# Designing a minibinder for an aminoglycoside 6'-N-acetyltransferase

The target is aminoglycoside 6'-N-acetyltransferase from Companilactobacillus.

Target sequence: MPKMAEALLVIDMQKALQYSYNFNDLINNINHRIDEYRQANLPIIFIQHHDQDLERDSDLWQLSDKLDRKDDDRIVEKTHPNAFYKTDLEKVLKDNGIKTIEICGAQTEYCCNATIIMAHGLGYKIIMEHDMTTTFDNNYMIAENTISFFENIWDQKYVTFQ

Starting binder sequence: EIKVKTNNGRYVEATIITEDEDGDIEIEIRYKTSKGKEIFATLEYKDGKLSIVSVKDENGSPVDLSFRAELILRYIGQRAIEEYLKEK

Backbone model:
Amino acid sequence: MPKMAEALLVIDMQKALQYSYNFNDLINNINHRIDEYRQANLPIIFIQHHDQDLERDSDLWQLSDKLDRKDDDRIVEKTHPNAFYKTDLEKVLKDNGIKTIEICGAQTEYCCNATIIMAHGLGYKIIMEHDMTTTFDNNYMIAENTISFFENIWDQKYVTFQ
Amino acid sequence: EIKVKTNNGRYVEATIITEDEDGDIEIEIRYKTSKGKEIFATLEYKDGKLSIVSVKDENGSPVDLSFRAELILRYIGQRAIEEYLKEK
Repeated sequence: MPKMAEALLVIDMQKALQYSYNFNDLINNINHRIDEYRQANLPIIFIQHHDQDLERDSDLWQLSDKLDRKDDDRIVEKTHPNAFYKTDLEKVLKDNGIKTIEICGAQTEYCCNATIIMAHGLGYKIIMEHDMTTTFDNNYMIAENTISFFENIWDQKYVTFQ
Repeated sequence: EIKVKTNNGRYVEATIITEDEDGDIEIEIRYKTSKGKEIFATLEYKDGKLSIVSVKDENGSPVDLSFRAELILRYIGQRAIEEYLKEK
């Protein structure tokens, strides 16, 4: 049974990303983890991105309907890849005494990476399970390779994998 | 032309440009950015995968997209391909 952090951060599982690599399988795995955090009465924080290209309140901006989100779950909105930048995220974490977080979501090389690096720099301990992020194929490598590449960068330097 | 519903309920049109003997499909999306700039994105559907081939402004000059704008184009392209193949 994977160890839980003090909070689960679910990054940008929004409708705009529905065609990313293994999105439906990832949602199922994230929902399973959400259920574990709920049973332990530990907080789940959803991060939701908007900008001029992914407008707030647009259809594609919405969190995926398949995500096991409840109305009283905390949502932190962001406008940059780094979920701490110009957001309430650190205030939410500090107000609840959270020093260890678990991260999952999308996109591996953008918002997940930026948030992981910043959280580590701010002194948070980060845990993750493998294959709990996703992205698209890009001009350099298929999505699967990007996920593996970034997990290798994170492992034992920024993140404790389990 | 295939109409795809996007942000704020607006429709964006995708045009099938070519379909070759191997079944590879090229589509063009005429998309207006949040700043009002028109761009013309060419996408290719091959072996069940969609890729962005080029993005140009109205003068034919290349345009660099933010990764979020790229997400919107990928969504539009995927929806257009699905509708096109459904109608065949």

All structures and outcomes here are predictions from a model, and none has been checked by experiment.

## The binder's helix and nearby loop

What does p.Asn7Gly/p.Arg74Leu do to the starting binder, our first reference? Its Asn7, in a loop, touches target Ser58, while Arg74, in the helix, lies against target Phe136 and hydrogen-bonds to the backbone of target Asp137. The calculation disfavors this design. No reliable pose emerges, so the lost side-chain interactions are only a possible cause.

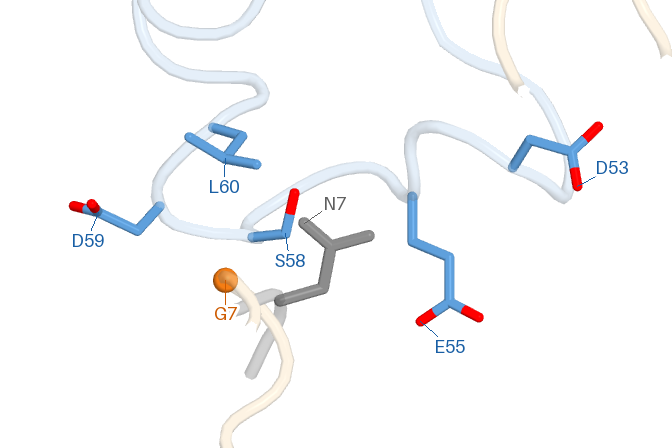
The p.Asn7Gly swap near target Asp53, Ser58 and Leu60, with the old side chain in gray, the new residue in orange and the target in blue. Only one of the repeated predictions is pictured each time, with dashes for its possible hydrogen bonds; the text goes by what most predictions agree on, which may be fewer bonds.

Is there room for aromatic rings with p.Ile72Tyr/p.Gln78Trp? On the binder's helix, Ile72 meets target Leu60 and Gln78 meets target Tyr19. The pair is disfavored, and the binder cannot be placed with confidence. Crowding is plausible, though either swap could be responsible.

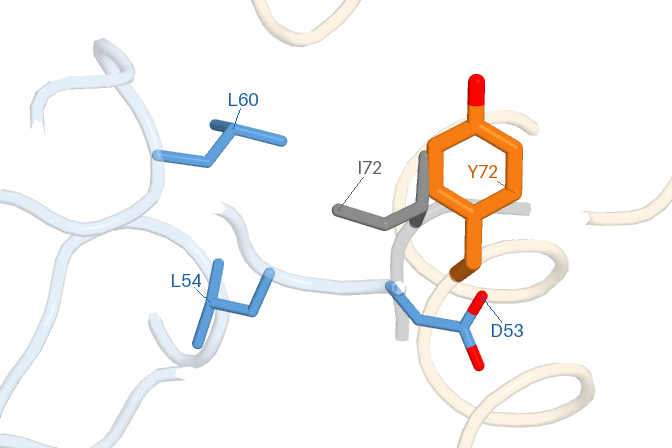
The p.Ile72Tyr swap beside target Asp53, Leu54 and Leu60.

How does p.Asn7Gln/p.Ala69Tyr/p.Tyr75Trp fare? Binder Asn7 touches target Ser58, Ala69 sits against target Asp53, and Tyr75 rests on target Gln18, Tyr19 and Leu60. This design is strongly disfavored by the calculation. Its pose is uncertain, but every swap adds bulk, which may be more than the surface can accommodate.

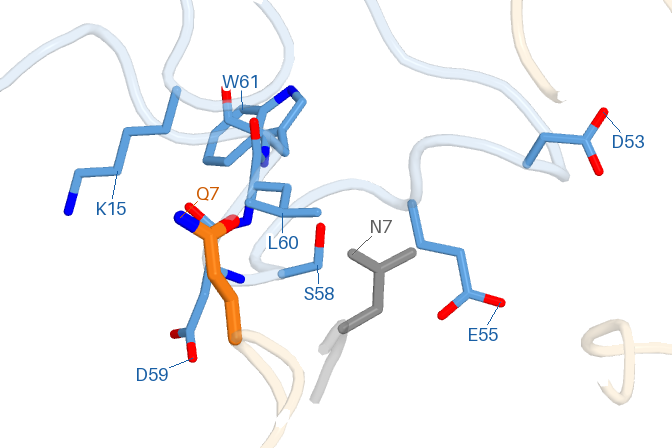
The p.Asn7Gln swap, overlaid on the reference pose, near target Asp53, Ser58 and Leu60.

What follows from the polar swaps p.Phe67Ser/p.Arg74Glu/p.Glu82Gln? Binder Phe67 nestles against target Pro81, Tyr110 and Cys111, Arg74 engages target Phe136 and Asp137, and Glu82 only grazes target Tyr19. The calculation strongly disfavors the combination and finds no dependable pose. Removing a ring from a hydrophobic patch could be costly, as could placing a negative charge near target Asp137.

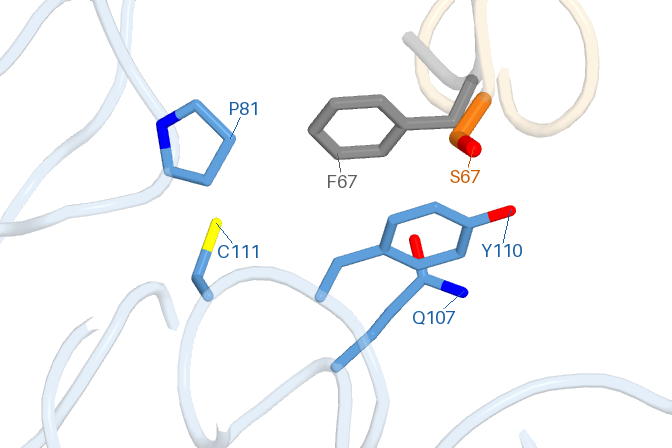
The p.Phe67Ser swap, overlaid on the reference pose, with target Pro81, Tyr110 and Cys111.

What about a shorter side chain, p.Leu71Val? Binder Leu71 lies in the helix against target Leu17 and Phe136. The calculation favors this design, which becomes the reference. Val71 keeps those partners and adds target Ala16. Elsewhere, binder Glu82 now touches and hydrogen-bonds to target Tyr19, while Ser34 loses its hydrogen bond to the target Gln52 backbone and Ile72 eases away from target Leu60. The compact valine probably lets the helix settle a little differently while staying hydrophobic.

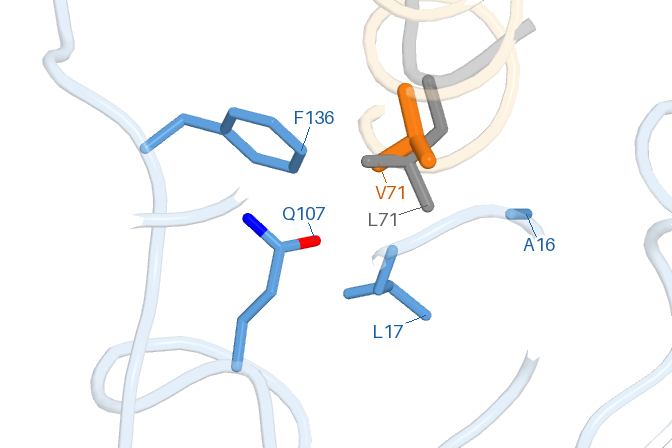
The p.Leu71Val swap among target Ala16, Leu17 and Phe136.

## Around the edges of the interface

Does a loop hydroxyl matter, as tested by p.Ser34Ala? In the reference, binder Ser34 only brushes target Gln52. The calculation rates the two designs about equally, so serine stays. Ala34 rests against target Gln52, suggesting that the hydroxyl contributes little in this setting.

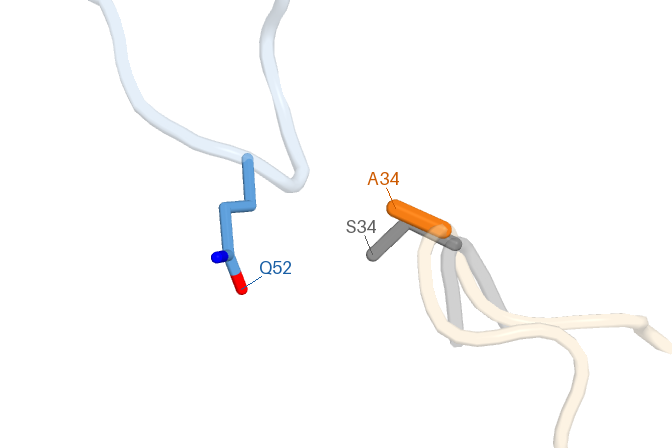
The p.Ser34Ala swap next to target Gln52.

What happens with p.Glu82Val, toward the end of the helix? Binder Glu82 lies against target Tyr19 and hydrogen-bonds to it. The swap is disfavored. Val82 makes no lasting target contact, although binder Phe67 gains one with target His49. Valine is short and has no side-chain hydrogen-bond acceptor, which likely explains the result.

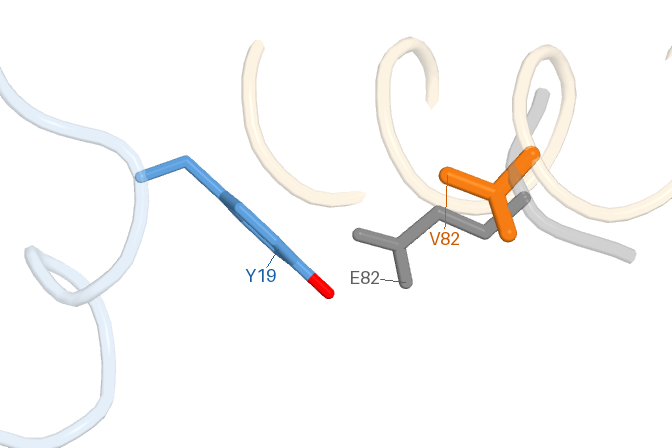
The p.Glu82Val swap near target Tyr19.

How does the binder respond to p.Asn7Pro/p.Lys49Arg? Its Asn7 now touches target Ser58 and Leu60 and hydrogen-bonds to the backbones of target Asp53 and Asp59. Its Lys49, on a strand, forms salt bridges with target Asp137 and Glu144. The design is neither favored nor disfavored, and the reference stands. Pro7 retains only target Leu60, and binder Val71 loses target Leu17, but Arg49 keeps the salt bridges and reaches target Ile142. Gains and losses may cancel.

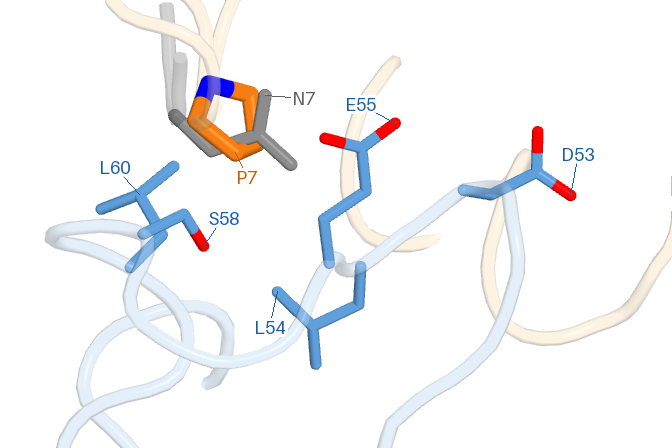
The p.Asn7Pro swap near target Asp53, Ser58 and Leu60.

What comes of p.Ser34Thr/p.Ala69Asp? Binder Ser34 skims target Gln52, and Ala69 sits against target Asp53. The calculation strongly disfavors this design, leaving its placement unresolved. Repulsion between the new aspartate and target Asp53 is a natural suspect, though the swap is not tested alone.

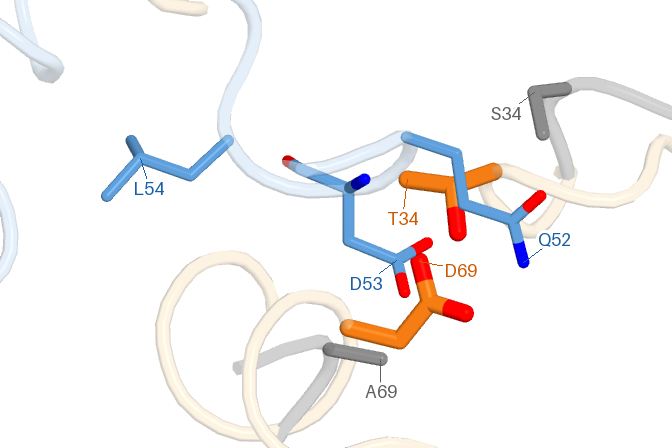
The p.Ser34Thr/p.Ala69Asp swaps, overlaid on the reference pose, with target Gln52, Asp53 and Leu54.

## The surfaces around target Leu60 and Phe136

What is the effect of p.Asn7Asp/p.Arg74Asn? Binder Asn7 bonds to the backbone of the target's Asp53 to Asp59 stretch and touches Ser58 and Leu60 beside it, while Arg74 contacts target Phe136 and the Asp137 backbone. The pair is disfavored by the calculation. Asp7 keeps only target Ser58, and Asn74 only target Phe136. The missing hydrogen bonds may matter, as may the extra negative charge near an acidic target loop.

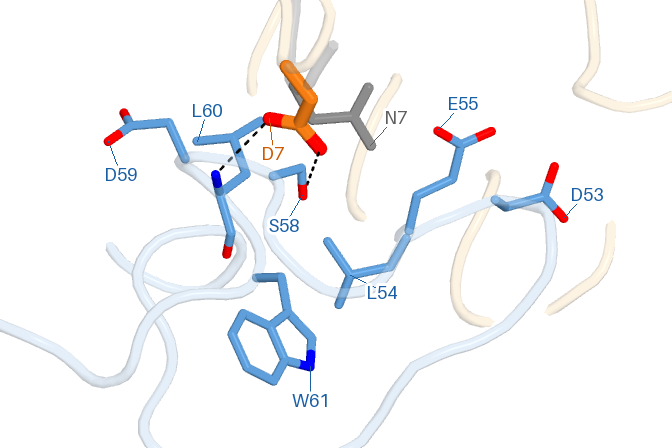
The p.Asn7Asp swap near target Asp53, Glu55, Ser58 and Asp59.

What does p.Ile72Tyr do by itself? Binder Ile72 makes only glancing contact with target Ala16, Asp53, Leu54 and Leu60. The calculation strongly disfavors the swap. Tyr72 does rest on target Leu60, so the contacts do not explain the result. The ring may be too large for this spot, which would also fit its earlier showing alongside Trp78.

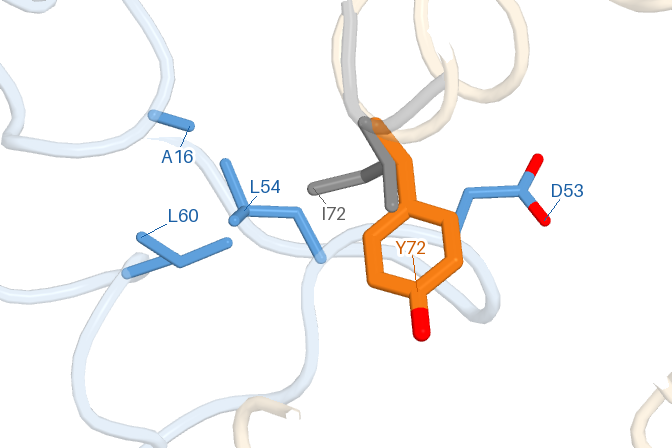
The p.Ile72Tyr swap among target Ala16, Asp53, Leu54 and Leu60.

Can the helix's positive charge move along by one residue, through p.Arg74Leu/p.Tyr75Arg? Binder Arg74 engages target Phe136 and Asp137, and Tyr75 lies against target Tyr19 and Leu60. This design is disfavored. The binder adopts a different pose, with Leu74 on target Phe136 and Arg75 on target Ala16. Losing the tyrosine ring may remove something that holds the helix in place.

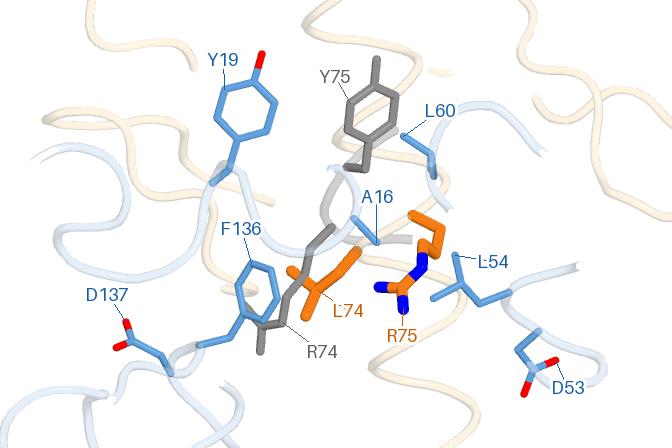
The p.Arg74Leu/p.Tyr75Arg swaps with target Ala16, Tyr19, Leu60 and Phe136.

How do the hydrophobic swaps p.Asn7Leu/p.Arg74Val perform? Binder Asn7 and Arg74 both hydrogen-bond to target backbone, beside target Leu60 and Phe136 respectively. The design is strongly disfavored by the calculation, with no trustworthy pose. Neither new side chain can hydrogen-bond, but their separate effects are unknown.

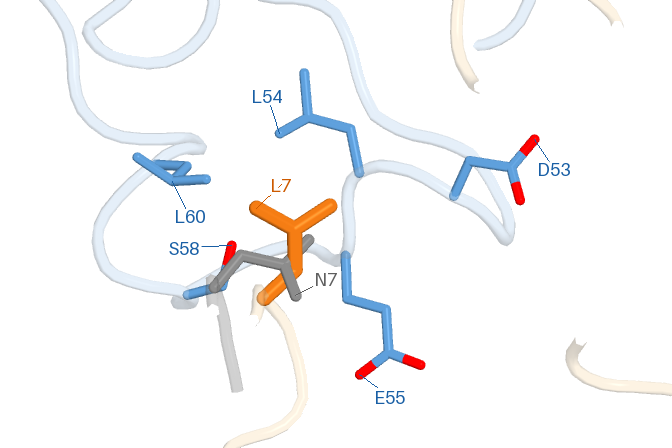
The p.Asn7Leu swap near target Asp53, Ser58 and Leu60.

And what of p.Asn7His/p.Ser34Thr/p.Arg74Tyr? Binder Asn7 is bonded to the target loop around Ser58, Ser34 grazes target Gln52, and Arg74 meets target Phe136 and Asp137. The calculation disfavors this set. Tyr74 preserves the arginine's contacts, including the hydrogen bond, and Thr34 just reaches target Gln52 and Glu55. His7 touches target Ser58 and Leu60 without hydrogen bonds, and binder Glu82 lets go of target Tyr19. These losses may account for the result.

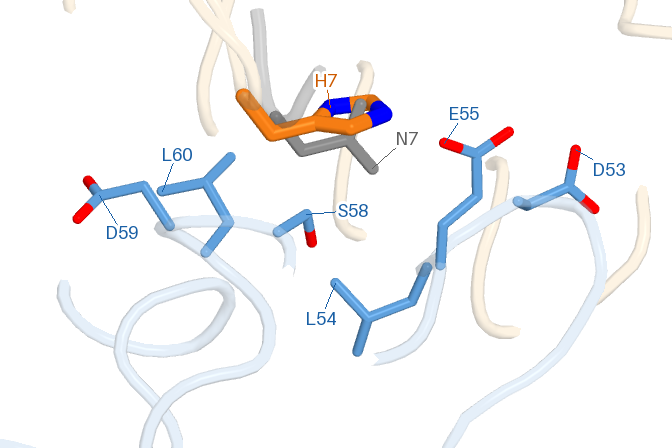
The p.Asn7His swap near target Asp53, Ser58, Asp59 and Leu60.

## Target Tyr19 and the acidic patch at Asp137

Can a small hydroxyl side chain stand in for a large one, as in p.Tyr75Ser? Binder Tyr75 spans target Tyr19 and Leu60. On its own, this swap is strongly disfavored, and no convincing pose is found. Since the designs with tryptophan or arginine here also fall behind, the size and shape of tyrosine seem well matched to this surface.

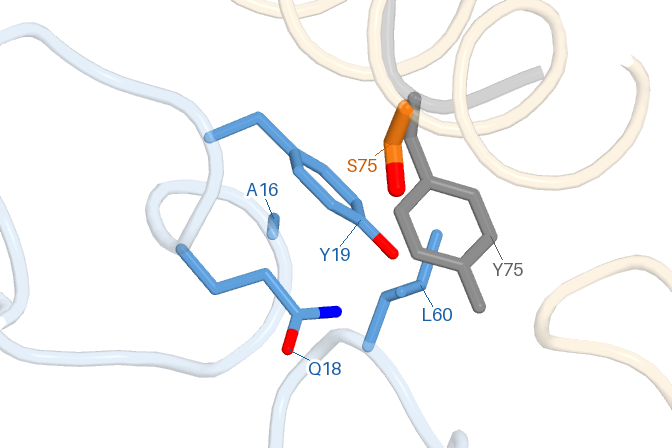
The p.Tyr75Ser swap with target Gln18, Tyr19 and Leu60.

Where does p.Ser34Leu/p.Lys49Ile lead? Binder Ser34 lightly touches target Gln52, while Lys49 pairs with the charges of target Asp137 and Glu144. The calculation disfavors the design. Leu34 only skims target Gln52 and Glu55, and Ile49 scarcely reaches target Asp137. The lost salt bridges are the likelier cause, although leucine may contribute.

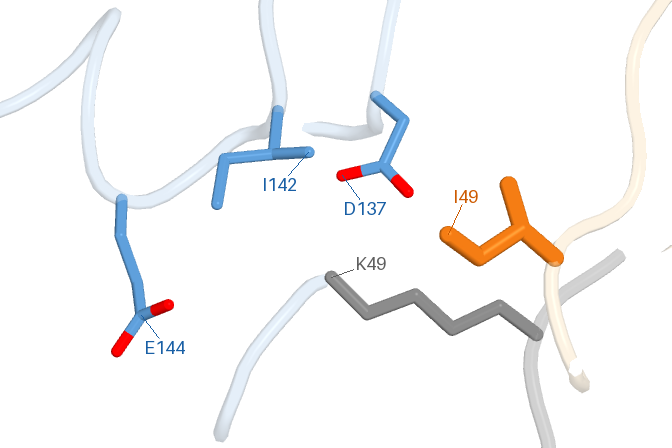
The p.Lys49Ile swap near target Asp137, Ile142 and Glu144.

What do the neighboring helix swaps p.Gln78Tyr/p.Arg79Glu bring? Binder Gln78 and Arg79 both lie against target Tyr19. This design is favored by the calculation and becomes the reference. Tyr78 keeps the contact, and Glu79 hydrogen-bonds to target Tyr19. Binder Tyr75 also regains target Gln18, and Lys49 settles against target Asp137. An aromatic neighbor and a hydrogen-bond acceptor plausibly suit an exposed tyrosine, but the credit cannot be divided between them.

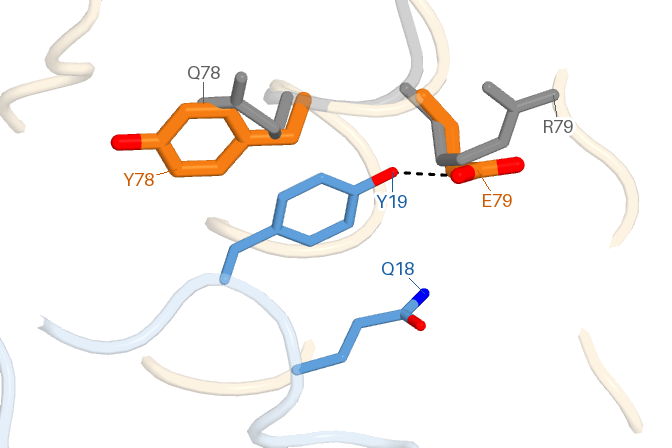
The p.Gln78Tyr/p.Arg79Glu swaps beside target Gln18 and Tyr19.

How does p.Thr33Ser/p.Lys49Arg/p.Arg74Phe compare? Binder Thr33, on a strand, has no persistent target contact. Lys49 now forms its salt bridge with target Asp137 alone, and Arg74 touches target Phe136 and bonds to the Asp137 backbone. The calculation favors the design, and all three swaps are carried forward. Ser33 remains out of contact, Arg49 bridges to target Asp137 and Glu144, and Phe74 lies on target Phe136 without the hydrogen bond. Binder Arg68 gains a hydrogen bond to target Gln107. Broader charge pairing and ring-to-ring contact may both help, but no swap here is isolated.

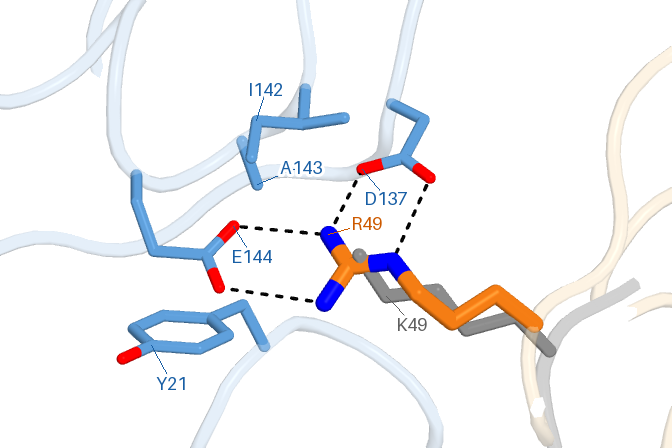
The p.Lys49Arg swap near target Asp137, Ile142 and Glu144.

## The whole interface

The best design carries p.Thr33Ser/p.Lys49Arg/p.Leu71Val/p.Arg74Phe/p.Gln78Tyr/p.Arg79Glu. The calculation strongly favors it over the starting binder and predicts its interface with confidence.

Final binder sequence: EIKVKTNNGRYVEATIITEDEDGDIEIEIRYKSSKGKEIFATLEYKDGRLSIVSVKDENGSPVDLSFRAEVILFYIGYEAIEEYLKEK

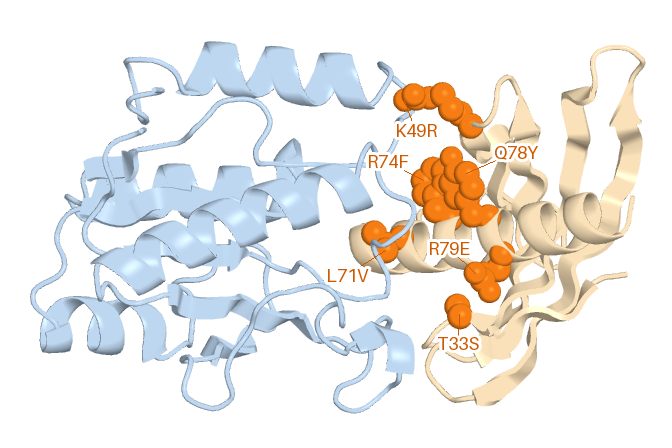
The final complex, with the target in pale blue, the binder in pale orange and the side chains that differ from the start as orange spheres.

The predictions favor a binder helix with a closely fitted hydrophobic face. Phe67 covers target Pro81, Tyr110 and Cys111, a compact Val71 meets target Ala16, Leu17 and Phe136, and Tyr75 spans target Gln18, Tyr19 and Leu60. Single swaps support valine at binder position 71 and tyrosine at 75. Position 74 can give up its backbone hydrogen bond and offer target Phe136 a phenylalanine, at least in the combination tried.

Around this face, the predictions favor matched polar partners. Target Tyr19 takes the ring of binder Tyr78 and hydrogen bonds from Glu79 and Glu82. Target Asp137 and Glu144 call for a long, positive side chain at binder position 49. Binder Arg68 pairs with target Asp12, and binder Asn7, Asn8, Ser34 and Ser66 hydrogen-bond to the target loop holding Asp53 and Glu55. Of these, positions 8, 66 and 68 are never varied, and position 34 tolerates alanine.

The clearest things to avoid in the binder are tyrosine at 72, serine at 75 and valine at 82. Combined swaps also suggest, less firmly, avoiding bulk or negative charge at 69, removal of the ring at 67 and loss of the positive charge at 49.